Student: The target is an Asp23/Gls24 family protein from Actinophytocola.

Target sequence: MTAATDLVHDLLAALAGVPGLRPATPVATGRAPWGWNRDAMAIDLNPAVSRGADAGHTVVVRVVATQLPLPPLVRRAEQALSAVLATSELPVTRLRLEVTDLDGAAFA

Starting binder: MKLRNMTAYQLKKAIERLAGPNATVEIVELPGKLYSVIFRVGYPDRGPIEFVFPKTISASKESPETAIRKELIRVMHVYFGLDEDSEVEN

Computed backbone of the complex, before any changes:
Amino acid sequence: MTAATDLVHDLLAALAGVPGLRPATPVATGRAPWGWNRDAMAIDLNPAVSRGADAGHTVVVRVVATQLPLPPLVRRAEQALSAVLATSELPVTRLRLEVTDLDGAAFA
Amino acid sequence: MKLRNMTAYQLKKAIERLAGPNATVEIVELPGKLYSVIFRVGYPDRGPIEFVFPKTISASKESPETAIRKELIRVMHVYFGLDEDSEVEN
């Protein structure tokens, strides 16, 4: 639990350093009513179904793009997120970056 | 050929060519005249990393061909910076 919580926190911090991307948060309410960090909902840690030494997690990071074109943003995000994964205590075998939406600012 | 003149299939193939050998566009028909359109790009030489750009679209108010074409032109715009008047090889 602590390792997964630390990983999510570190991934969000790394993402905050990538201009042009922000965590994909729920559209509904402005704040979670129980004080939980809404940005953490942009990140899933899914254990692999494999067994043995191949066991690990797939990390899914969902973002909204506020700039175009996407390939340089994706590259910067990949670099920042991979650096966090390289030092994670939780075993991670895959990173999936999902761009789920585009902000109107991307079209300015 | 201009993007506006391409079929959905031609757009799919053009996106895959432009994005490289580790890219796919998958289009899956779902119940209720819905289609899942997923653009993926793998980066196998940078480790196990995948970019995914998913969208579910509705063909309830227009043909599946028209609905899918609109989404694929949007992918061309947001990923490659191209518009309907841009030319690519088909």
């Amino acid at each position: 639990m602590t390792a997964a919580t630390d990983l999510v926190h570190d991934l969000l911090a790394a993402l905050a350093g990538v201009p042009g991307l922000r965590p994909a948060t729920p559209v509904a309410t402005g704040r979670a009513p129980w004080g939980w960090n809404r940005d953490a909902m942009a990140i899933d840690l899914n254990p692999a179904v494999s067994r043995g030494a191949d066991a690990g997690h797939t990390v899914v990071v969902r973002v909204v793009a506020t700039q175009l074109p996407l390939p340089p943003l994706v590259r910067r995000a990949e670099q920042a997120l991979s650096a966090v994964l390289a030092t994670s205590e939780l075993p991670v075998t895959r990173l999936r970056l999902e761009v789920t939406d585009l902000d109107g600012a991307a079209f300015a | 050929m201009k993007l506006r003149n391409m079929t959905a299939y031609q757009l799919k193939k053009a996106i895959e060519r432009l994005a490289g050998p580790n890219a796919t566009v998958e289009i899956v028909e779902l119940p209720g005249k819905l289609y899942s359109v997923i653009f993926r790009v793998g980066y196998p030489d940078r480790g196990p990393i995948e970019f995914v750009f998913p969208k579910t679209i509705s063909a309830s108010k227009e043909s599946p061909e028209t609905a899918i074409r609109k989404e694929l032109i949007r992918v061309m715009h947001v990923y490659f910076g191209l518009d309907e008047d841009s030319e690519v090889e088909n």

All structures and outcomes here are computed predictions, not measurements.

In the first trial, does Ile49→Phe + Pro54→Asn give the binder better affinity?

Tutor: Yes, far better predicted affinity. On the binder's third strand, Ile49 touches target Glu78 and Leu95; the larger Phe also reaches Val74 and Leu97, probably filling a hydrophobic space between the target's helix and strand. Binder position 54 makes little contact either way, though neither swap is tested alone. Both enter the parent sequence, the best design so far.

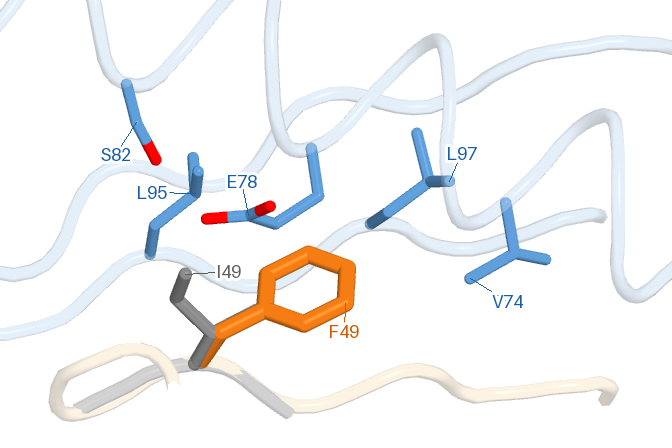
Ile49→Phe, with the old side chain gray, the new one orange, and target Val74, Glu78, Leu95 and Leu97 blue. Throughout, dashed lines are the polar contacts of just the one model drawn; the text counts only contacts that most of the models share.

Student: Does Tyr79→Trp give the target a stronger partner?

Tutor: No, a roughly equivalent one is predicted. On the binder's second helix, Trp keeps tyrosine's contacts with target Leu70 and Pro71 and adds Val74. Binder Phe51 loses target Leu70, however, so gains and losses may cancel. Tyr79 stays.

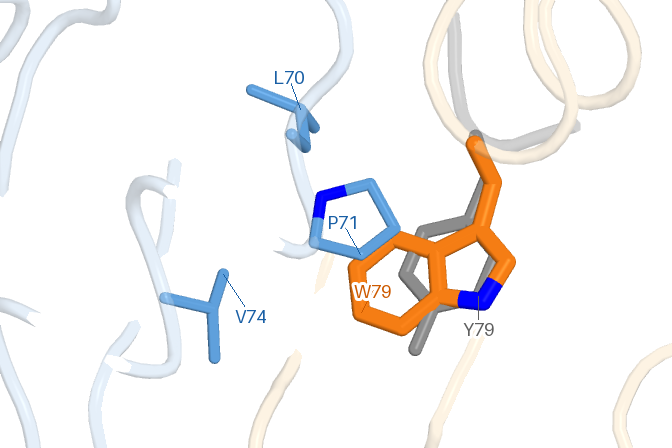
Tyr79→Trp beside target Leu70, Pro71 and Val74.

Student: Does Gly47→Pro + Pro48→Met strengthen the binder's hold?

Tutor: Yes, modelled binding strengthens. In the loop before the third strand, Met48 keeps the backbone hydrogen bond to target Leu95 and extends the packing from Thr93 and Arg94 to Val92. Pro47 only grazes target Arg94, but may stiffen the loop where glycine makes no lasting contact. Both swaps carry forward.

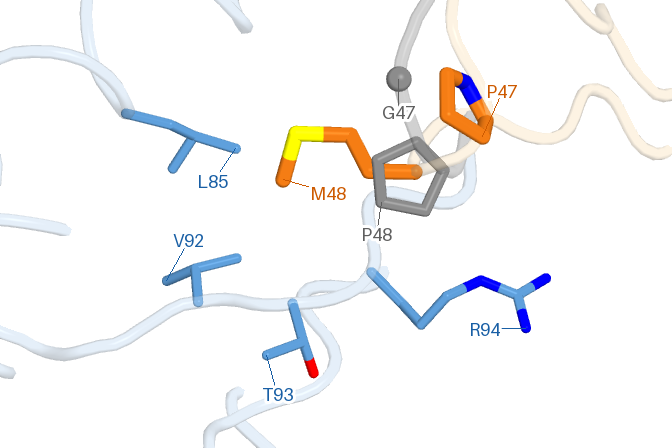
Gly47→Pro + Pro48→Met near target Leu85, Val92, Thr93 and Arg94.

Student: How does Glu50→Trp + Val52→Asn stack up against the parent sequence?

Tutor: Behind it in predicted binding. Both strand positions keep their backbone hydrogen bonds, but Trp cannot form glutamate's salt bridges with target Arg94 and Arg96. Asn still lies against target Arg96 and Glu98, yet generally suits strands less well than valine. Either swap could be responsible, and neither is kept.

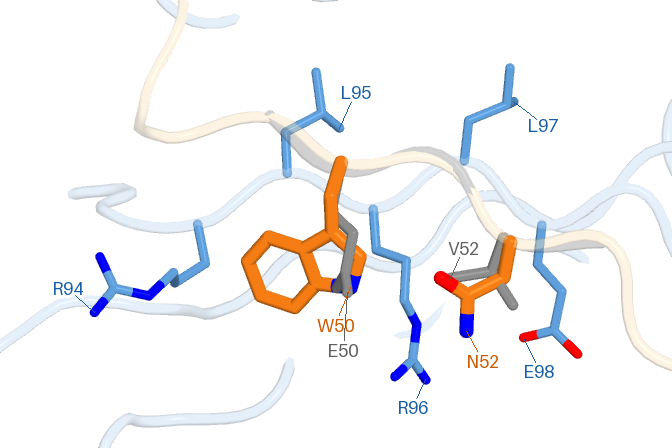
Glu50→Trp + Val52→Asn along target Arg94 through Glu98.

Student: Is Arg46→His + Phe51→Tyr harmful or helpful to the complex?

Tutor: Very harmful, by prediction. In the binder's loop, His46 replaces a salt bridge to target Glu78 with a hydrogen bond. Tyr51 keeps target Val74 and Val99 and adds Leu70, but brings a hydroxyl among hydrophobic side chains. Both changes could be costly, and the pair is dropped.

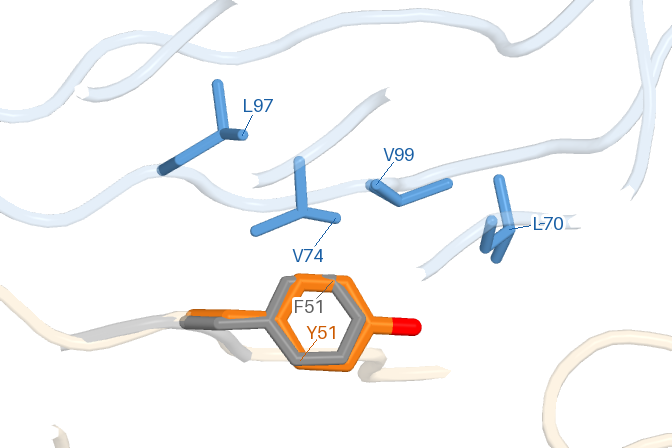
Phe51→Tyr among target Leu70, Val74, Leu97 and Val99.

Student: Does Lys55→Leu improve affinity?

Tutor: No, predicted affinity is about equal. This strand position trades a salt bridge with target Asp101 for packing against Thr100 and Asp101, suggesting that its charge is replaceable. The parent sequence keeps Lys55.

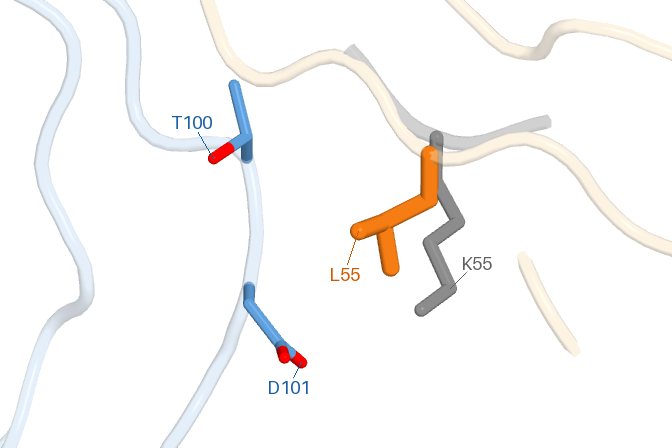
Lys55→Leu beside target Thr100 and Asp101.

Student: Does Phe49→Arg + Arg74→Tyr make a stronger partner?

Tutor: No, a much weaker one is predicted. Arg49 lies against target Arg94 and bonds to the Leu95 backbone, giving up phenylalanine's packing with Val74, Glu78, Leu95 and Leu97. On the binder's helix, position 74 moves from target Leu102 to Phe107. Losing the Phe49 ring seems the likelier cause, though the swaps are not separated. Neither stays.

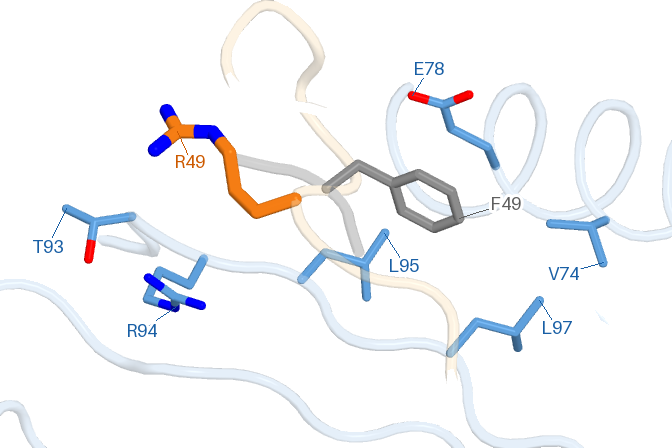
Phe49→Arg with target Val74, Glu78, Arg94, Leu95 and Leu97.

Student: Does Arg46→Gly + Phe53→Trp tighten the hold?

Tutor: No, computed binding gets far weaker. Gly46 loses the salt bridge to target Glu78, and nearby binder Met48 leaves target Val92 and Thr93, perhaps because the loop loosens. On the strand, Trp53 meets the same target Leu70, Val99 and Leu102 as Phe, although its bulk may disturb the fit. Both are discarded.

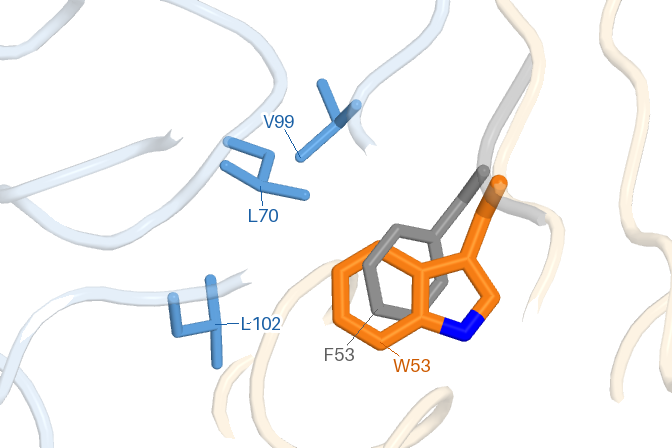
Phe53→Trp against target Leu70, Val99 and Leu102.

Student: How does Glu50→Gln + Phe53→Asn compare with the parent sequence?

Tutor: Far behind in predicted binding. Neutral Gln50 keeps the backbone pairing but loses the salt bridges to target Arg94 and Arg96. Small, polar Asn53 only brushes target Val99, leaving the hydrophobic patch that Phe covers. Either loss could matter, and the parent sequence stands.

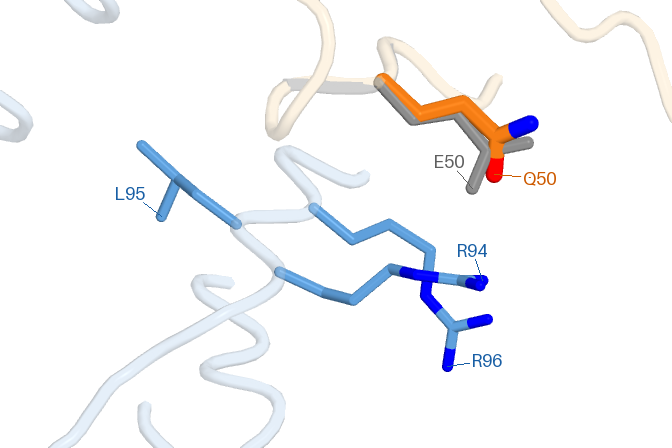
Glu50→Gln opposite target Arg94, Leu95 and Arg96.

Student: Does Phe51→Leu help or harm the complex?

Tutor: It harms the modelled complex greatly. Leu keeps target Val74 but touches Leu97 instead of Val99. Farther along, binder Asn54 loses its backbone bond to target Val99, and Lys55 its salt bridge. Hydrophobicity alone seems insufficient here without the ring's shape and reach, so Phe51 stays.

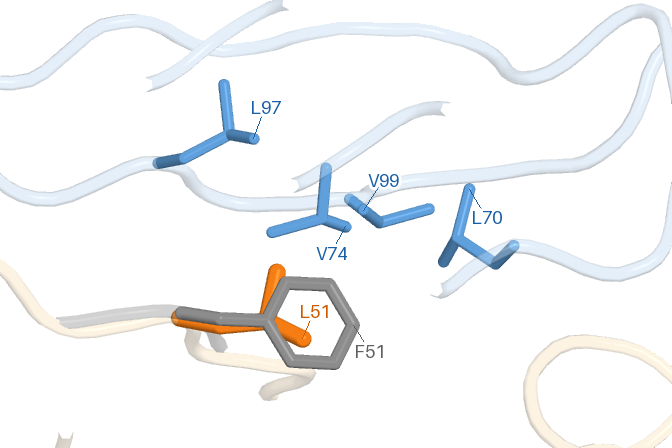
Phe51→Leu among target Leu70, Val74, Leu97 and Val99.

Student: Does Phe53→Met + Lys55→His give better affinity?

Tutor: No, poorer predicted affinity. Flexible Met53 only skims target Leu70 and Val99 and misses Leu102, while His55 loses the salt bridge to target Asp101. Since Leu55 does without that bridge, the missing ring is the stronger suspect. Neither swap is kept.

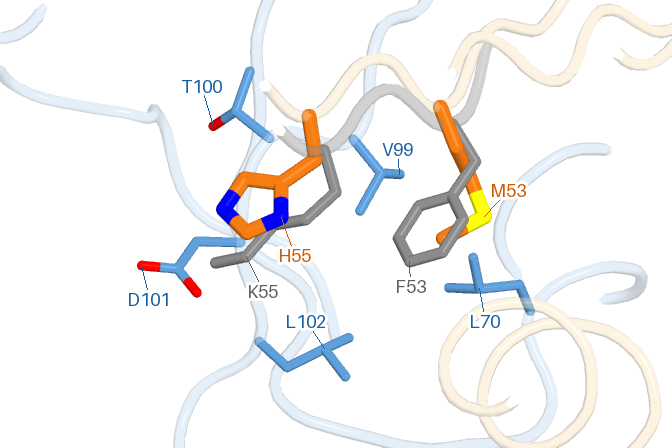
Phe53→Met + Lys55→His near target Leu70, Val99, Thr100, Asp101 and Leu102.

Student: Does Phe53→Tyr give the target a stronger partner?

Tutor: Yes, a stronger one is predicted. Tyr preserves the ring's contacts with target Leu70, Val99 and Leu102. Binder Lys55 and Val78 gain packing against target Asp101 and Phe107, respectively. The hydroxyl has no evident partner, so the contacts only partly explain the gain. Tyr53 joins the parent sequence.

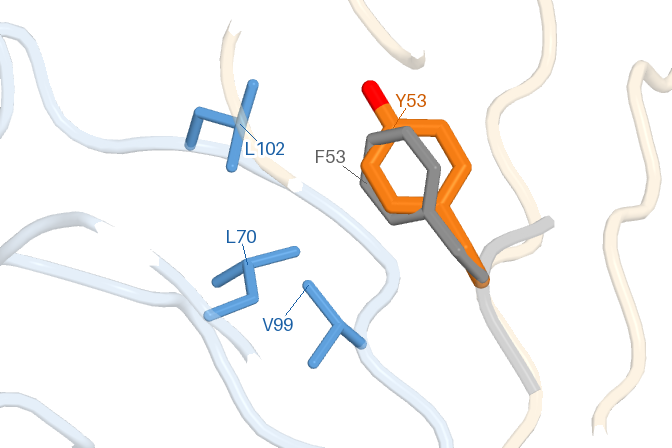
Phe53→Tyr against target Leu70, Val99 and Leu102.

Student: Does Tyr53→Met strengthen binding?

Tutor: No, predicted binding gets much weaker. Met loses target Leu102 and scarcely reaches Leu70 and Val99, while binder Asn54 loses hydrogen bonds to target Glu98 and Val99. This single swap suggests that a well-fitting ring both covers the patch and steadies the strand. Tyr53 stays.

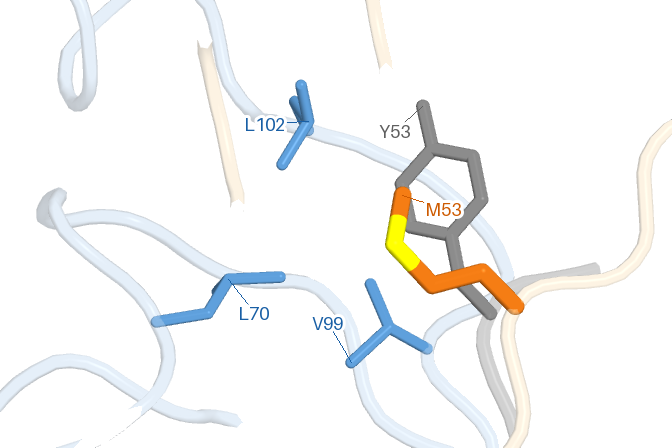
Tyr53→Met beside target Leu70, Val99 and Leu102.

Student: How does Phe51→Tyr + Tyr79→Leu stack up?

Tutor: Far behind the parent sequence in computed binding. Tyr51 keeps target Val74 but exchanges Val99 for Leu97. Leu79 only grazes target Pro69 and Pro71, whereas tyrosine rests against Pro71. Both trials containing Tyr51 fare badly, casting suspicion on its hydroxyl, but neither isolates it. The pair is dropped.

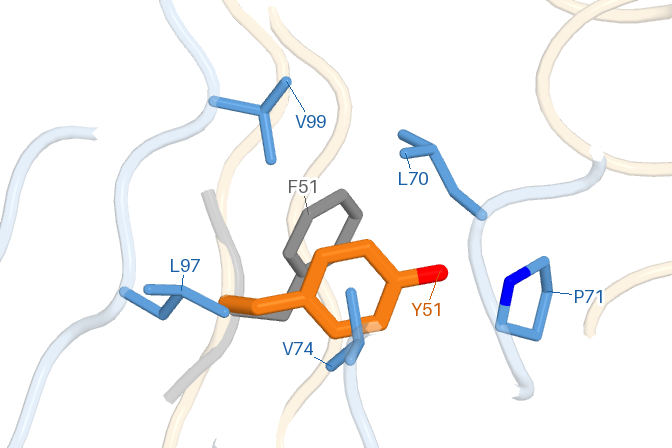
Phe51→Tyr with target Leu70, Pro71, Val74, Leu97 and Val99.

Student: Is Met48→Trp + His77→Ile harmful or helpful?

Tutor: Neither; the prediction is roughly neutral. Trp48 keeps its backbone bond and packs against target Ser82 and Leu95 instead of Leu85 and Val92 through Arg94. On the binder's helix, Ile77 loses histidine's contact with target Phe107. Both positions may be tolerant, or the effects may offset. The parent sequence is unchanged.

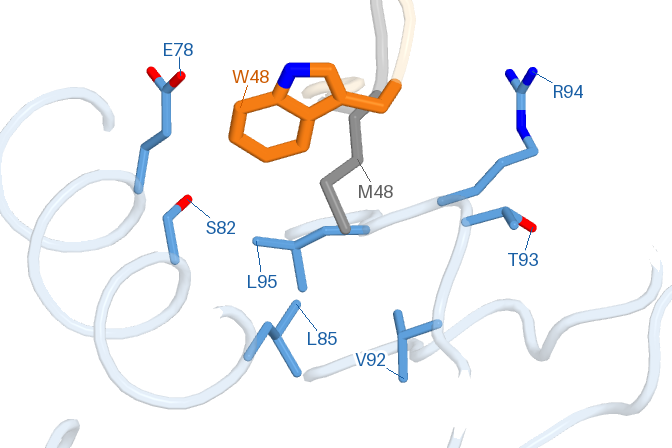
Met48→Trp near target Ser82, Leu85 and Val92 through Leu95.

Student: Does Met48→Ser + Phe51→Arg give better affinity?

Tutor: No, far poorer predicted affinity. Ser48 makes backbone bonds to target Thr93 and Leu95 but lacks methionine's packing. Arg51 gains a salt bridge to target Glu78, yet leaves Val99 and approaches the like-charged Arg75. Lost hydrophobic contact and repulsion probably outweigh the new bonds. Neither swap stays.

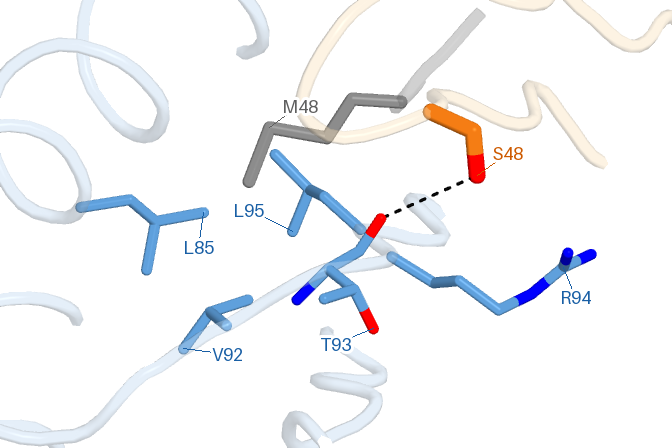
Met48→Ser near target Leu85 and Val92 through Leu95.

Student: Which design is best overall?

Tutor: The one carrying Gly47→Pro + Pro48→Met + Ile49→Phe + Phe53→Tyr + Pro54→Asn. It is predicted to bind far better than the start, with a confidently modelled interface.

Its sequence: MKLRNMTAYQLKKAIERLAGPNATVEIVELPGKLYSVIFRVGYPDRPMFEFVYNKTISASKESPETAIRKELIRVMHVYFGLDEDSEVEN

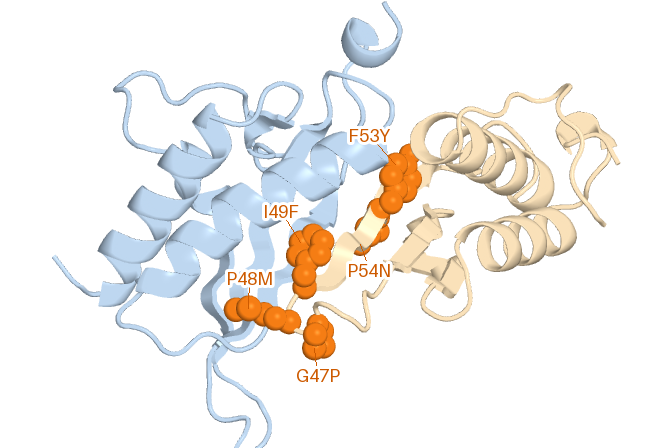
The whole final complex, with the target pale blue, the binder pale orange and side chains that differ from the start as orange spheres.

Student: What does this target want from a binder?

Tutor: The predictions favor a strand that pairs with target Leu95, Leu97 and Val99 through the backbones of binder positions 48, 50, 52 and 54. Alternating binder rings cover the hydrophobic surface alongside: Phe49, Phe51 and, at 53, Tyr in preference to Phe.

Around that core, they favor binder Glu50 opposite target Arg94 and Arg96, binder Arg46 near target Glu78, Val at 52 and a large hydrophobic residue at 48, although this evidence comes from paired swaps. Binder position 55 accepts Lys or Leu, and 79 accepts Tyr or Trp against target Pro71.

They disfavor trading the core rings for aliphatic, small polar or charged side chains and, less certainly, adding a hydroxyl at binder position 51 or removing the charges at 46 and 50.